# A nanobody at the strand edge of Prp

Let's start with a lysine. It sits on a strand near the beginning of our target, the ribosomal processing cysteine protease Prp from a Tissierellia bacterium, and offers both a positive charge and a long hydrocarbon stem for a nanobody to lean on.

Here is the target: MIKVVFEQEDDYILAFSSKGHAGLAAEGEDIVCAAVSALLFSVVNTLDHYRAMIDLRMSDKGYLRCEIKEGHRDKEIQAILQVAKVGIDSIVQEYSQYISVVVIDRRIMSC

And here is the starting nanobody: QVQLVESGGGSVQAGGSLRLSCAASGVSGYLPLMGWFRQAPGKQREFVAAILEIGSPTYYADSVKGRFTITRDNAKNTMYLQMDSLKPEDTAVYYCNAIEAGRGYGISLYWGQGTQVTVSS

Structure prediction before any mutation:
């Protein structure tokens, strides 16, 4: 199952992470992994093109984390980040059995 | 259904250390987020620390940063809070919590029953 996490404050996205578990038997999971990877790398590259202050971490185990260090509330930066969110939402609509998406609000983990 | 069990609470002198554990059982999905909150007598519950599963990024309240360290063992569904340089102001009931997630957007939030930490002058 592909895992995606968005982190936000006041409806502003400031980080996203993904991790793929390549299931040996899951054909639909391979397609979803490719779609998520293409989408999120395009978003990372676009953020870099717009000179966003990003912290990017990746591993050969299929892990990706992108965090905006400063200025995440800038209109252009949020528009780019919304491409990631909207794209992931579209993938979930078609492939919900292969993907998990969690949105975490950093301000509060209270009741 | 997830059950969270805290352990490691107790009494300690100021400047001392304690290590809290939170063990999760009955997990059917996975735990994208685990965290600690605390409530001192007469105060609102406040955030202490959190840790995500993916890449293990950590988050701390300003009042504990540099003194407390959160970690997790994903294989055991257990997280830990190492509390160093304890102050009387750290006296509270400490609660662990977790988000369980599954396919799509399905999430459930769980709380432990709490463990008492008392720091004497």
């Amino acid at each position: 199952m592909i895992k995606v996490v968005f982190e936000q404050e006041d409806d502003y996205i400031l980080a996203f992470s993904s991790k793929g578990h390549a299931g040996l038997a899951a054909e639909g999971e391979d397609i979803v992994c490719a779609a998520v990877s293409a989408l999120l790398f395009s978003v990372v590259n676009t953020l870099d093109h717009y000179r966003a202050m990003i912290d990017l971490r990746m591993s050969d185990k299929g892990y990706l984390r992108c965090e905006i260090k400063e200025g995440h509330r800038d209109k252009e930066i949020q528009a780019i980040l919304q491409v990631a969110k909207v794209g992931i939402d579209s993938i979930v609509q078609e492939y919900s059995q292969y993907i998990s998406v969690v949105v975490i609000d950093r301000r509060i983990m209270s009741c | 259904q997830v059950q969270l069990v805290e352990s490691g609470g107790g009494s300690v002198q100021a400047g001392g250390s304690l290590r809290l554990s939170c063990a999760a059982s009955g997990v059917s999905g996975y735990l994208p987020l685990m965290g600690w909150f605390r409530q001192a007598p007469g105060k609102q519950r406040e955030f202490v620390a959190a840790i995500l599963e993916i890449g293990s990024p950590t988050y701390y309240a300003d009042s504990v940063k540099g003194r407390f360290t959160i970690t997790r063992d994903n294989a055991k569904n257990t997280m830990y809070l190492q509390m160093d340089s304890l102050k009387p102001e750290d006296t509270a009931v400490y609660y662990c919590n977790a988000i369980e997630a599954g396919r799509g957007y399905g999430i459930s939030l769980y709380w432990g029953q709490g463990t008492q930490v008392t720091v004497s002058s």

We number each chain sequentially, without an antibody scheme. Every structure and binding effect we discuss comes from computer prediction rather than experiment.

Our lysine is the target's Lys3, and it forms a salt bridge with the binder's Glu53. Nearby, CDR3 hydrogen-bonds along the strand carrying the target's Ser100, while the binder's Leu33, Phe47 and Ala50 gather around the target's Met109. Each round mutates the best design so far, which we call the parent.

## The CDR2 tip and CDR3

Round one is Ile54Leu/Arg103Pro, and it is predicted to bind much more weakly. In the parent, CDR2's Ile54 lies against the target's Lys3, Ser17, Ser18, Lys19 and Tyr63, and CDR3's Arg103 against its Met1 and Gln97. The variant has no reliable pose, so we cannot see what gives way.

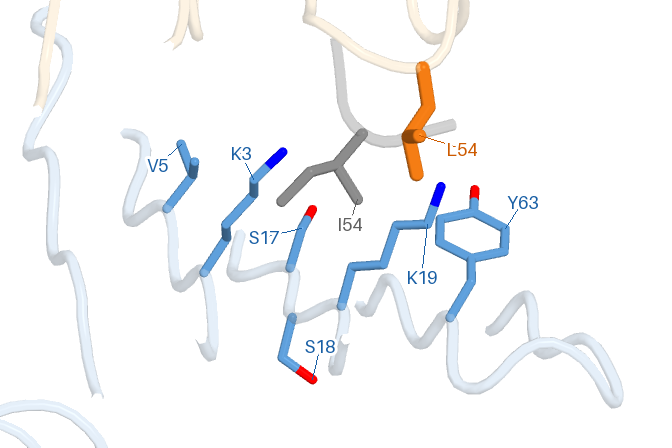
Ile54Leu overlaid on the parent's pose near target Lys3, Lys19 and Tyr63, with the old side chain gray, the new one orange and target residues blue. The close-ups each come from a single predicted structure, whose polar contacts are dashed; the description keeps to bonds found in a majority of the models.

Round two, Ile54Leu/Arg103Pro/Ile107Thr, outperforms the parent in silico. All three positions keep their partners, with CDR3's Thr107 still against the target's Val102. Only that threonine separates this variant from the previous one. Perhaps a smaller, more polar side chain suits the loop, though the contacts don't explain the gain. This becomes our parent.

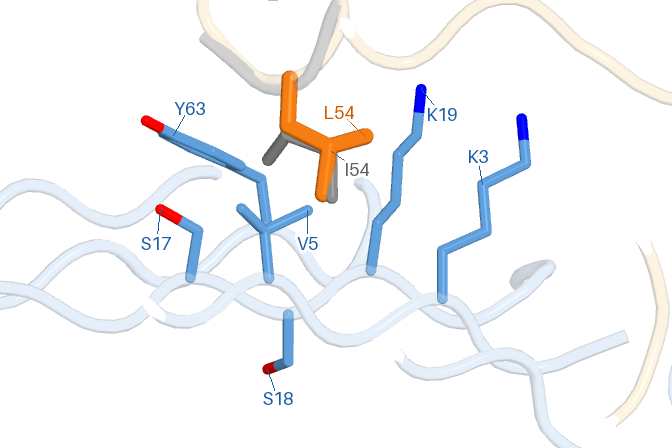
Ile54Leu among target Lys3, Ser17, Ser18, Lys19 and Tyr63.

In round three, Leu54Ile/Pro103Arg leaves predicted affinity about level. Ile54 covers the same patch, and Arg103 adds a hydrogen bond to the backbone of the target's Gln97, while the binder's Leu33 loses the target's Met109. This is just the starting design plus Thr107, so the threonine appears to carry the earlier gain. We keep the parent.

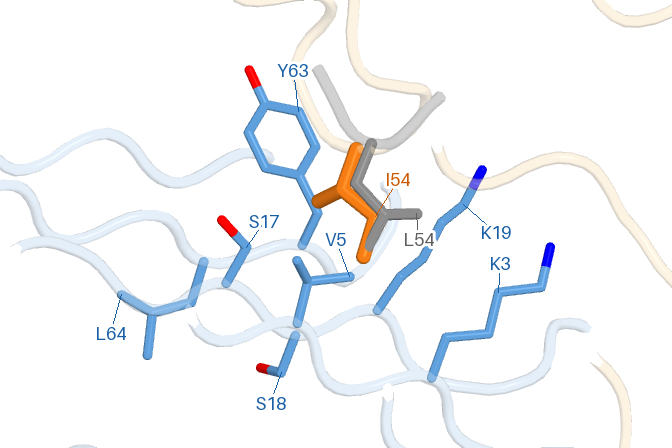
Leu54Ile beside target Lys3, Lys19 and Tyr63.

## CDR1 and the neighbouring loops

Round four brings Tyr30Phe/Leu52Lys, and predicted affinity decreases sharply. The binder's Tyr30 rests on the target's Met1, Lys3 and Ser100, hydrogen-bonding to the serine, and Leu52 touches the target's Glu7 and Ile104. Phenylalanine lacks the hydroxyl, and lysine puts a charge by a hydrophobic neighbour. Without a dependable pose, either could be responsible.

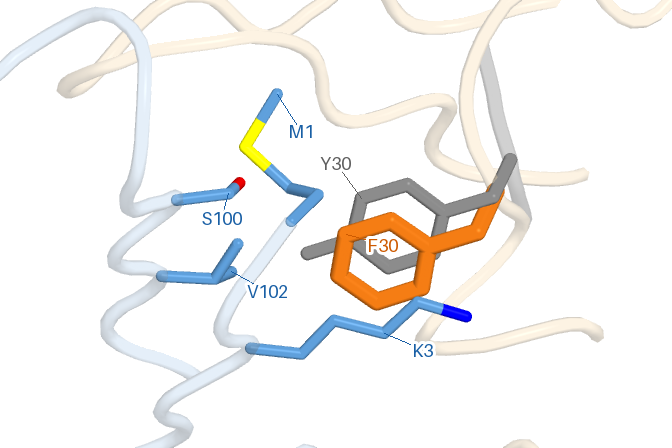
Tyr30Phe with target Met1, Lys3, Ser100 and Val102.

With Pro32Leu/Tyr59His, round five underperforms badly in silico. The parent's Pro32 sits on the target's Val102, and its Tyr59 hydrogen-bonds to Glu7 and Arg65 while leaning on Arg106 and Met109. The variant docks differently: Leu32 meets the target's Phe41 and Asn45, and His59 its Leu56 and Arg57. Losing proline's rigidity or tyrosine's reach may undermine the original fit.

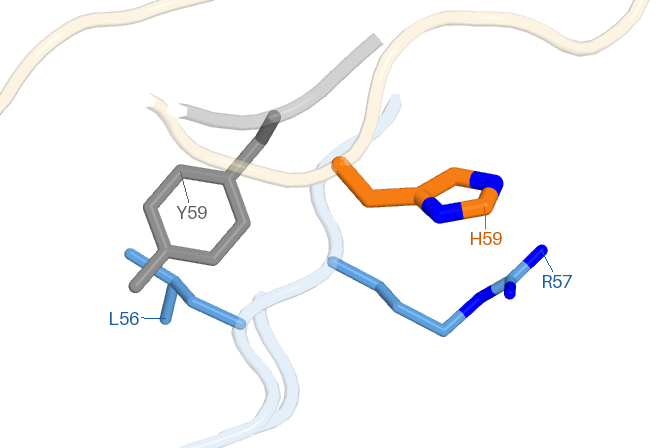
Tyr59His near target Leu56 and Arg57, with the parent overlaid on the new pose.

Round six, Tyr30Leu/Pro103Ser/Tyr105Asp, is predicted to bind far more weakly. No convincing pose emerges. Besides removing Tyr30's ring and loosening CDR3, it replaces Tyr105, which hydrogen-bonds to the target's Asp89 and covers its Val92 and Val101. Aspartate plausibly suits neither the acid nor the valines, but we cannot separate the mutations.

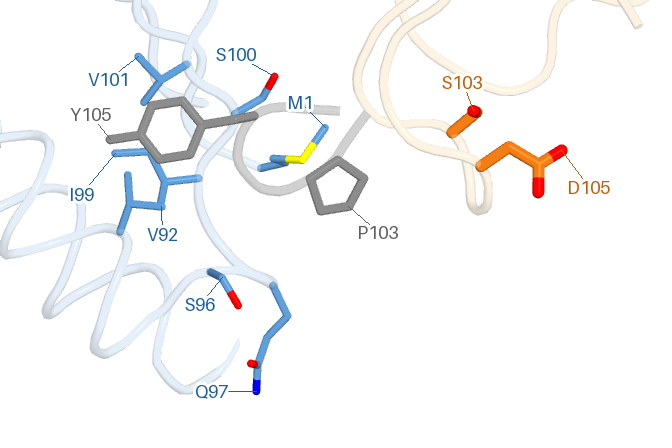
Tyr105Asp and Pro103Ser overlaid on the parent's pose near target Met1, Val92, Gln97 and Val101.

For round seven, Pro32Phe/Gly55Pro/Gly104Ala, predicted affinity falls steeply. The binder's Gly104 makes backbone-to-backbone hydrogen bonds with the target's Ser96, Ile99 and Val101, an approach that may leave no room for a methyl. Phe32 also adds bulk by the target's Val102, and Pro55 stiffens CDR2 near its Tyr63. With the pose uncertain, all remain suspects.

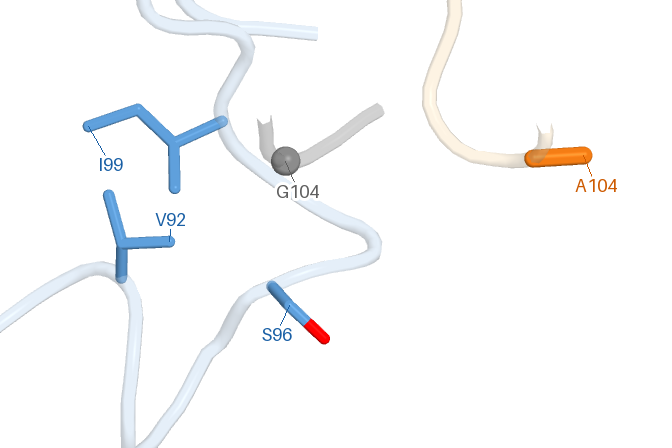
Gly104Ala overlaid on the parent's pose beside target Val92, Ser96 and Ile99.

## Around the target's Met109 and Lys3

Round eight tries Ala50Val/Pro103Arg, which underperforms the parent in silico. Val50 still touches the target's Met109, and Arg103 again bonds to the backbone of its Gln97. Since this arginine came at no net cost in round three, I suspect valine crowds the methionine, though that is an inference.

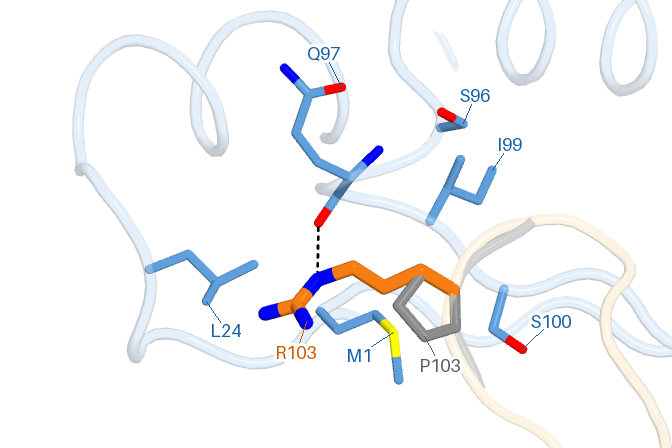
Pro103Arg near target Met1, Ser96 and Gln97.

Leu33Phe/Leu54Gly, in round nine, brings a large decrease in predicted affinity. The binder's Leu33 normally nestles against the target's Ile104 and Met109, where a ring may be too bulky. Glycine at 54 removes the side chain covering the target's Lys3 and Lys19. No trustworthy pose is available to distinguish these explanations.

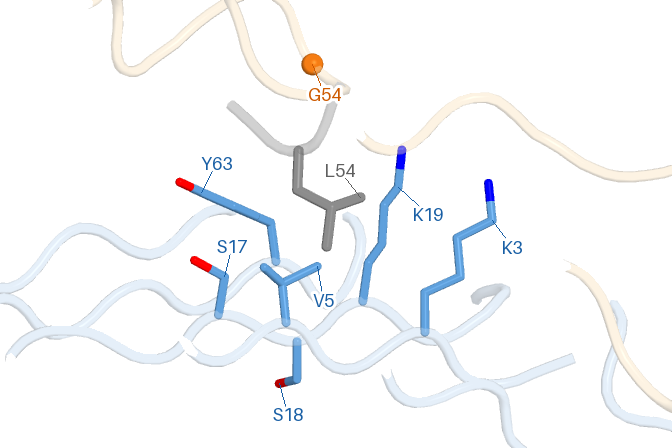
Leu54Gly overlaid on the parent's pose near target Lys3, Lys19 and Tyr63.

Round ten is Glu53Gln/Gly55Tyr, predicted to bind a great deal more weakly. Glutamine cannot keep the salt bridge to the target's Lys3, and tyrosine puts a large ring where glycine only grazes the target's Tyr63. Either could unsettle CDR2, and the placement of the binder is unresolved.

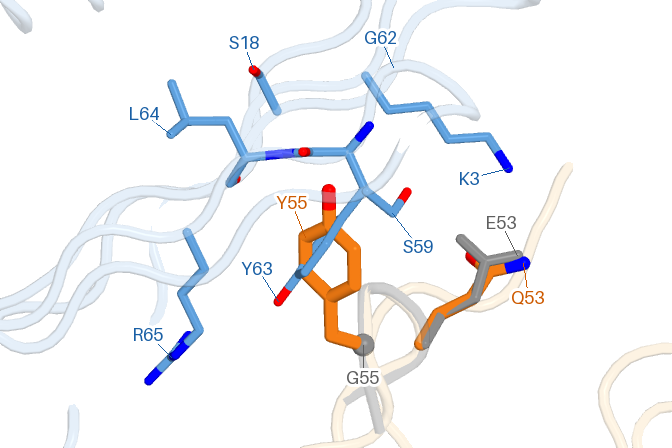
Gly55Tyr and Glu53Gln overlaid on the parent's pose near target Lys3, Tyr63 and Arg65.

## The binder's tyrosines

In round eleven, Leu54Phe/Tyr59Leu/Tyr105Asn underperforms by a wide margin in silico. Phe54 retains only the target's Lys19 and Tyr63. Leu59 still touches the target's Arg106 and Met109 but cannot hydrogen-bond to Glu7 or Arg65, and Leu52 also leaves Glu7. Asn105 loses the bond to the target's Asp89 and scarcely reaches the valines. These losses probably add up.

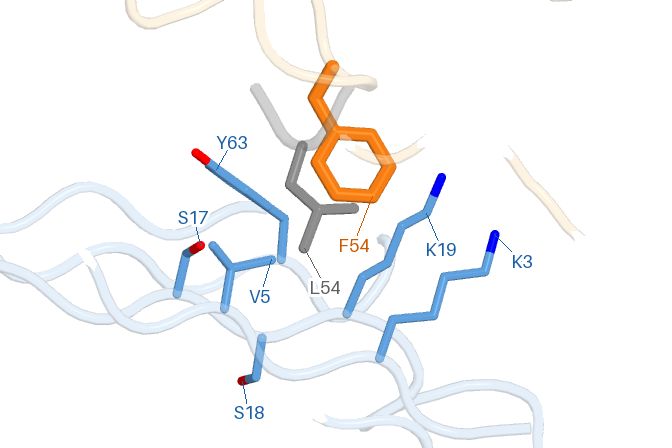
Leu54Phe with target Lys3, Ser17, Lys19 and Tyr63.

Round twelve introduces Tyr30Asp/Tyr105Arg, and predicted affinity drops heavily. You might imagine Asp30 pairing with the target's Lys3 and Arg105 with its Asp89, yet no credible pose appears. Complementary charges may be a poor substitute for the packing those rings provide.

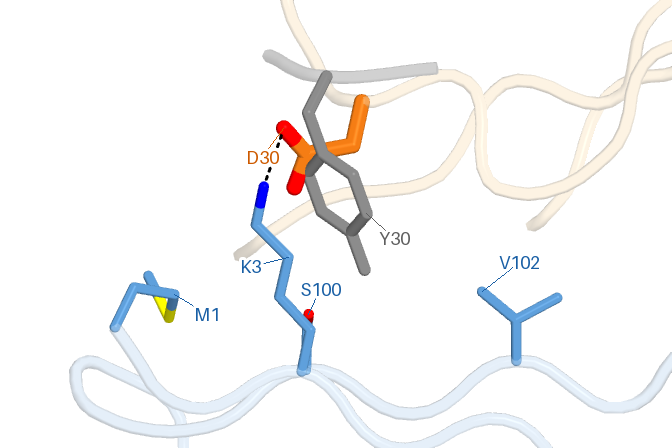
Tyr30Asp beside target Met1, Lys3 and Ser100.

Round thirteen, Tyr30Trp/Tyr59Val, is predicted to bind more weakly. Trp30 keeps a hydrogen bond to the target's Ser100 and trades its Met1 for Val5, while Val59 retains only the target's Met109. The binder's Phe47 gains the target's Ser110, but Ala50, Leu54 and Pro103 each lose a contact. The missing Tyr59 hydrogen bonds are a plausible cause, though tryptophan may contribute.

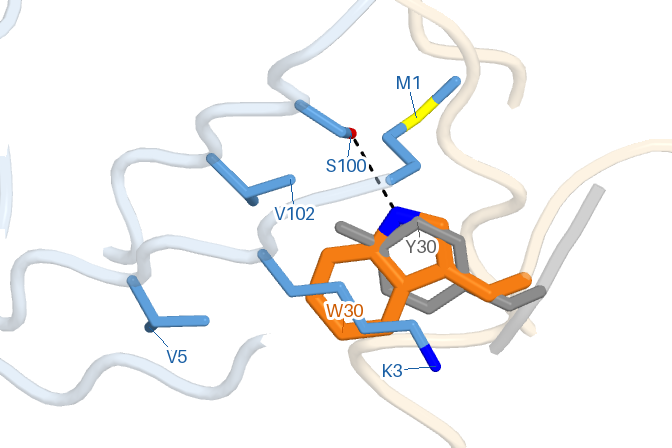
Tyr30Trp among target Met1, Lys3, Val5 and Ser100.

## The CDR2 turn and the strand edge

With Ser56Gly/Pro57Ile in round fourteen, predicted affinity increases. The binder's position 56 has no stable target contact before or after, Ile57 leans on the target's Arg65 as proline did, and Leu52 lets go of the target's Glu7. The contacts offer no clear explanation; a more flexible turn may seat better. Both mutations go forward in the new parent.

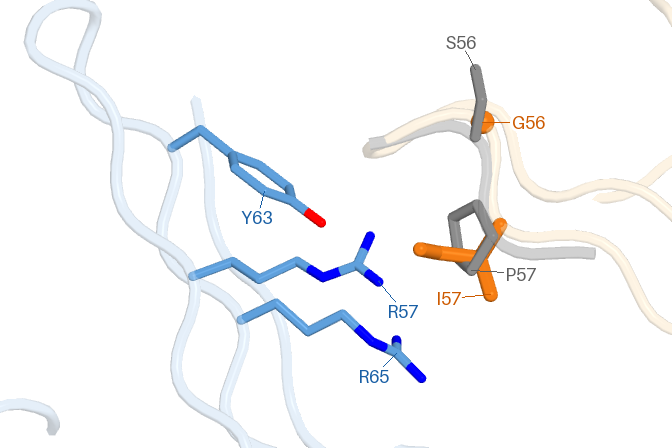
Pro57Ile and Ser56Gly near target Arg57, Tyr63 and Arg65.

Round fifteen, Tyr30Ser/Leu54Ile/Pro103Arg, is predicted to bind much more weakly than that parent. Ser30 only brushes the target's Lys3, losing Met1 and Ser100. Ile54 exchanges the target's Ser17 and Ser18 for Tyr63, and Arg103 keeps only its Gln97. A new hydrogen bond from Tyr105 to the target's Lys85 does not compensate. Because the two reversions together were neutral earlier, Tyr30Ser is the likeliest cause.

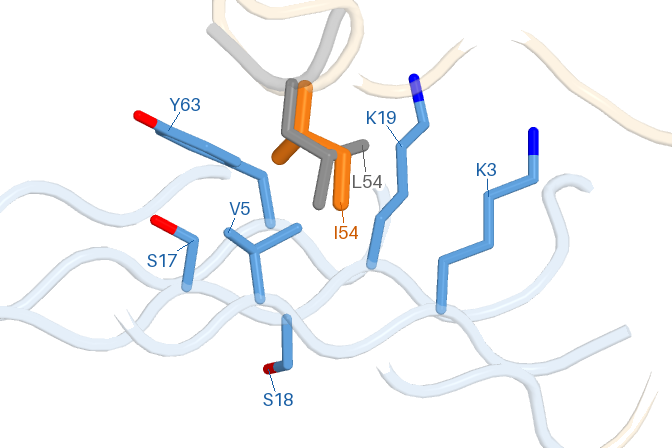
Leu54Ile near target Lys3, Lys19 and Tyr63.

In round sixteen, Gly102Ser/Gly104Gln/Tyr105Trp sharply underperforms in silico. Ser102 loses glycine's backbone hydrogen bond to the target's Ser100, and neither Gln104 nor Trp105 holds a lasting contact. The binder's Pro103 shifts from the target's Gln97 to Ser100. The added bulk seems to lift CDR3 off the strand.

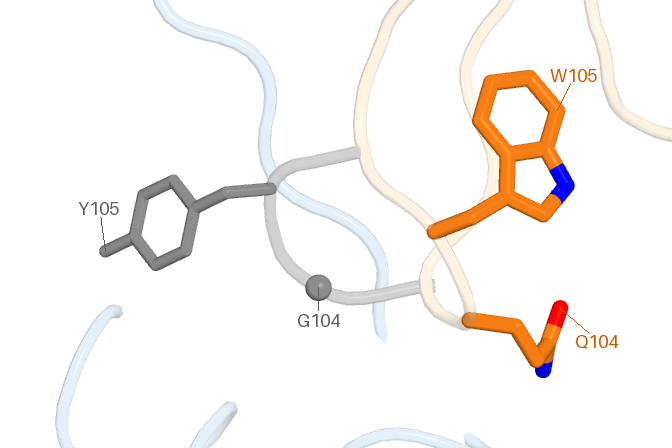
Gly104Gln and Tyr105Trp, with the parent overlaid on the new pose and no target residue near enough to draw.

## The whole interface

The best design comes from round fourteen and carries Ile54Leu/Ser56Gly/Pro57Ile/Arg103Pro/Ile107Thr. It is predicted to bind much more tightly than the start, with a confidently modelled interface.

Here is its sequence: QVQLVESGGGSVQAGGSLRLSCAASGVSGYLPLMGWFRQAPGKQREFVAAILELGGITYYADSVKGRFTITRDNAKNTMYLQMDSLKPEDTAVYYCNAIEAGPGYGTSLYWGQGTQVTVSS

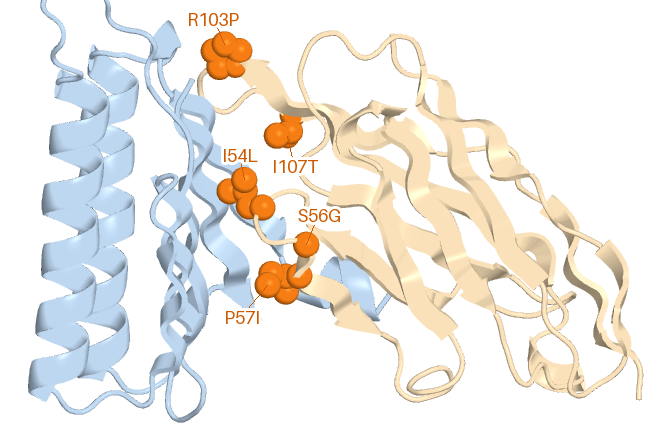
The final complex, with the target pale blue, the binder pale orange and side chains that differ from the start as orange spheres.

So what does this target want? The predictions favor glycines at binder positions 102 and 104, letting CDR3 bond backbone-first along the target's strand edge. They favor tyrosines at 30, 59 and 105, each combining ring packing with hydrogen bonding, to the target's Ser100, Glu7 and Arg65, and Asp89 respectively.

Around the target's Lys3, they favor an acid at binder position 53 and leucine or isoleucine at 54. By its Val102 and Met109, the binder's compact Pro32, Leu33 and Ala50 fit well. The gains come from subtler places: threonine at 107, and glycine with isoleucine at 56 and 57.

Most of these preferences are inferred from combined mutations. With that caveat, the predictions argue against shrinking or charging the tyrosines, neutralizing Glu53, and adding bulk where the binder's loops lie closest to the target.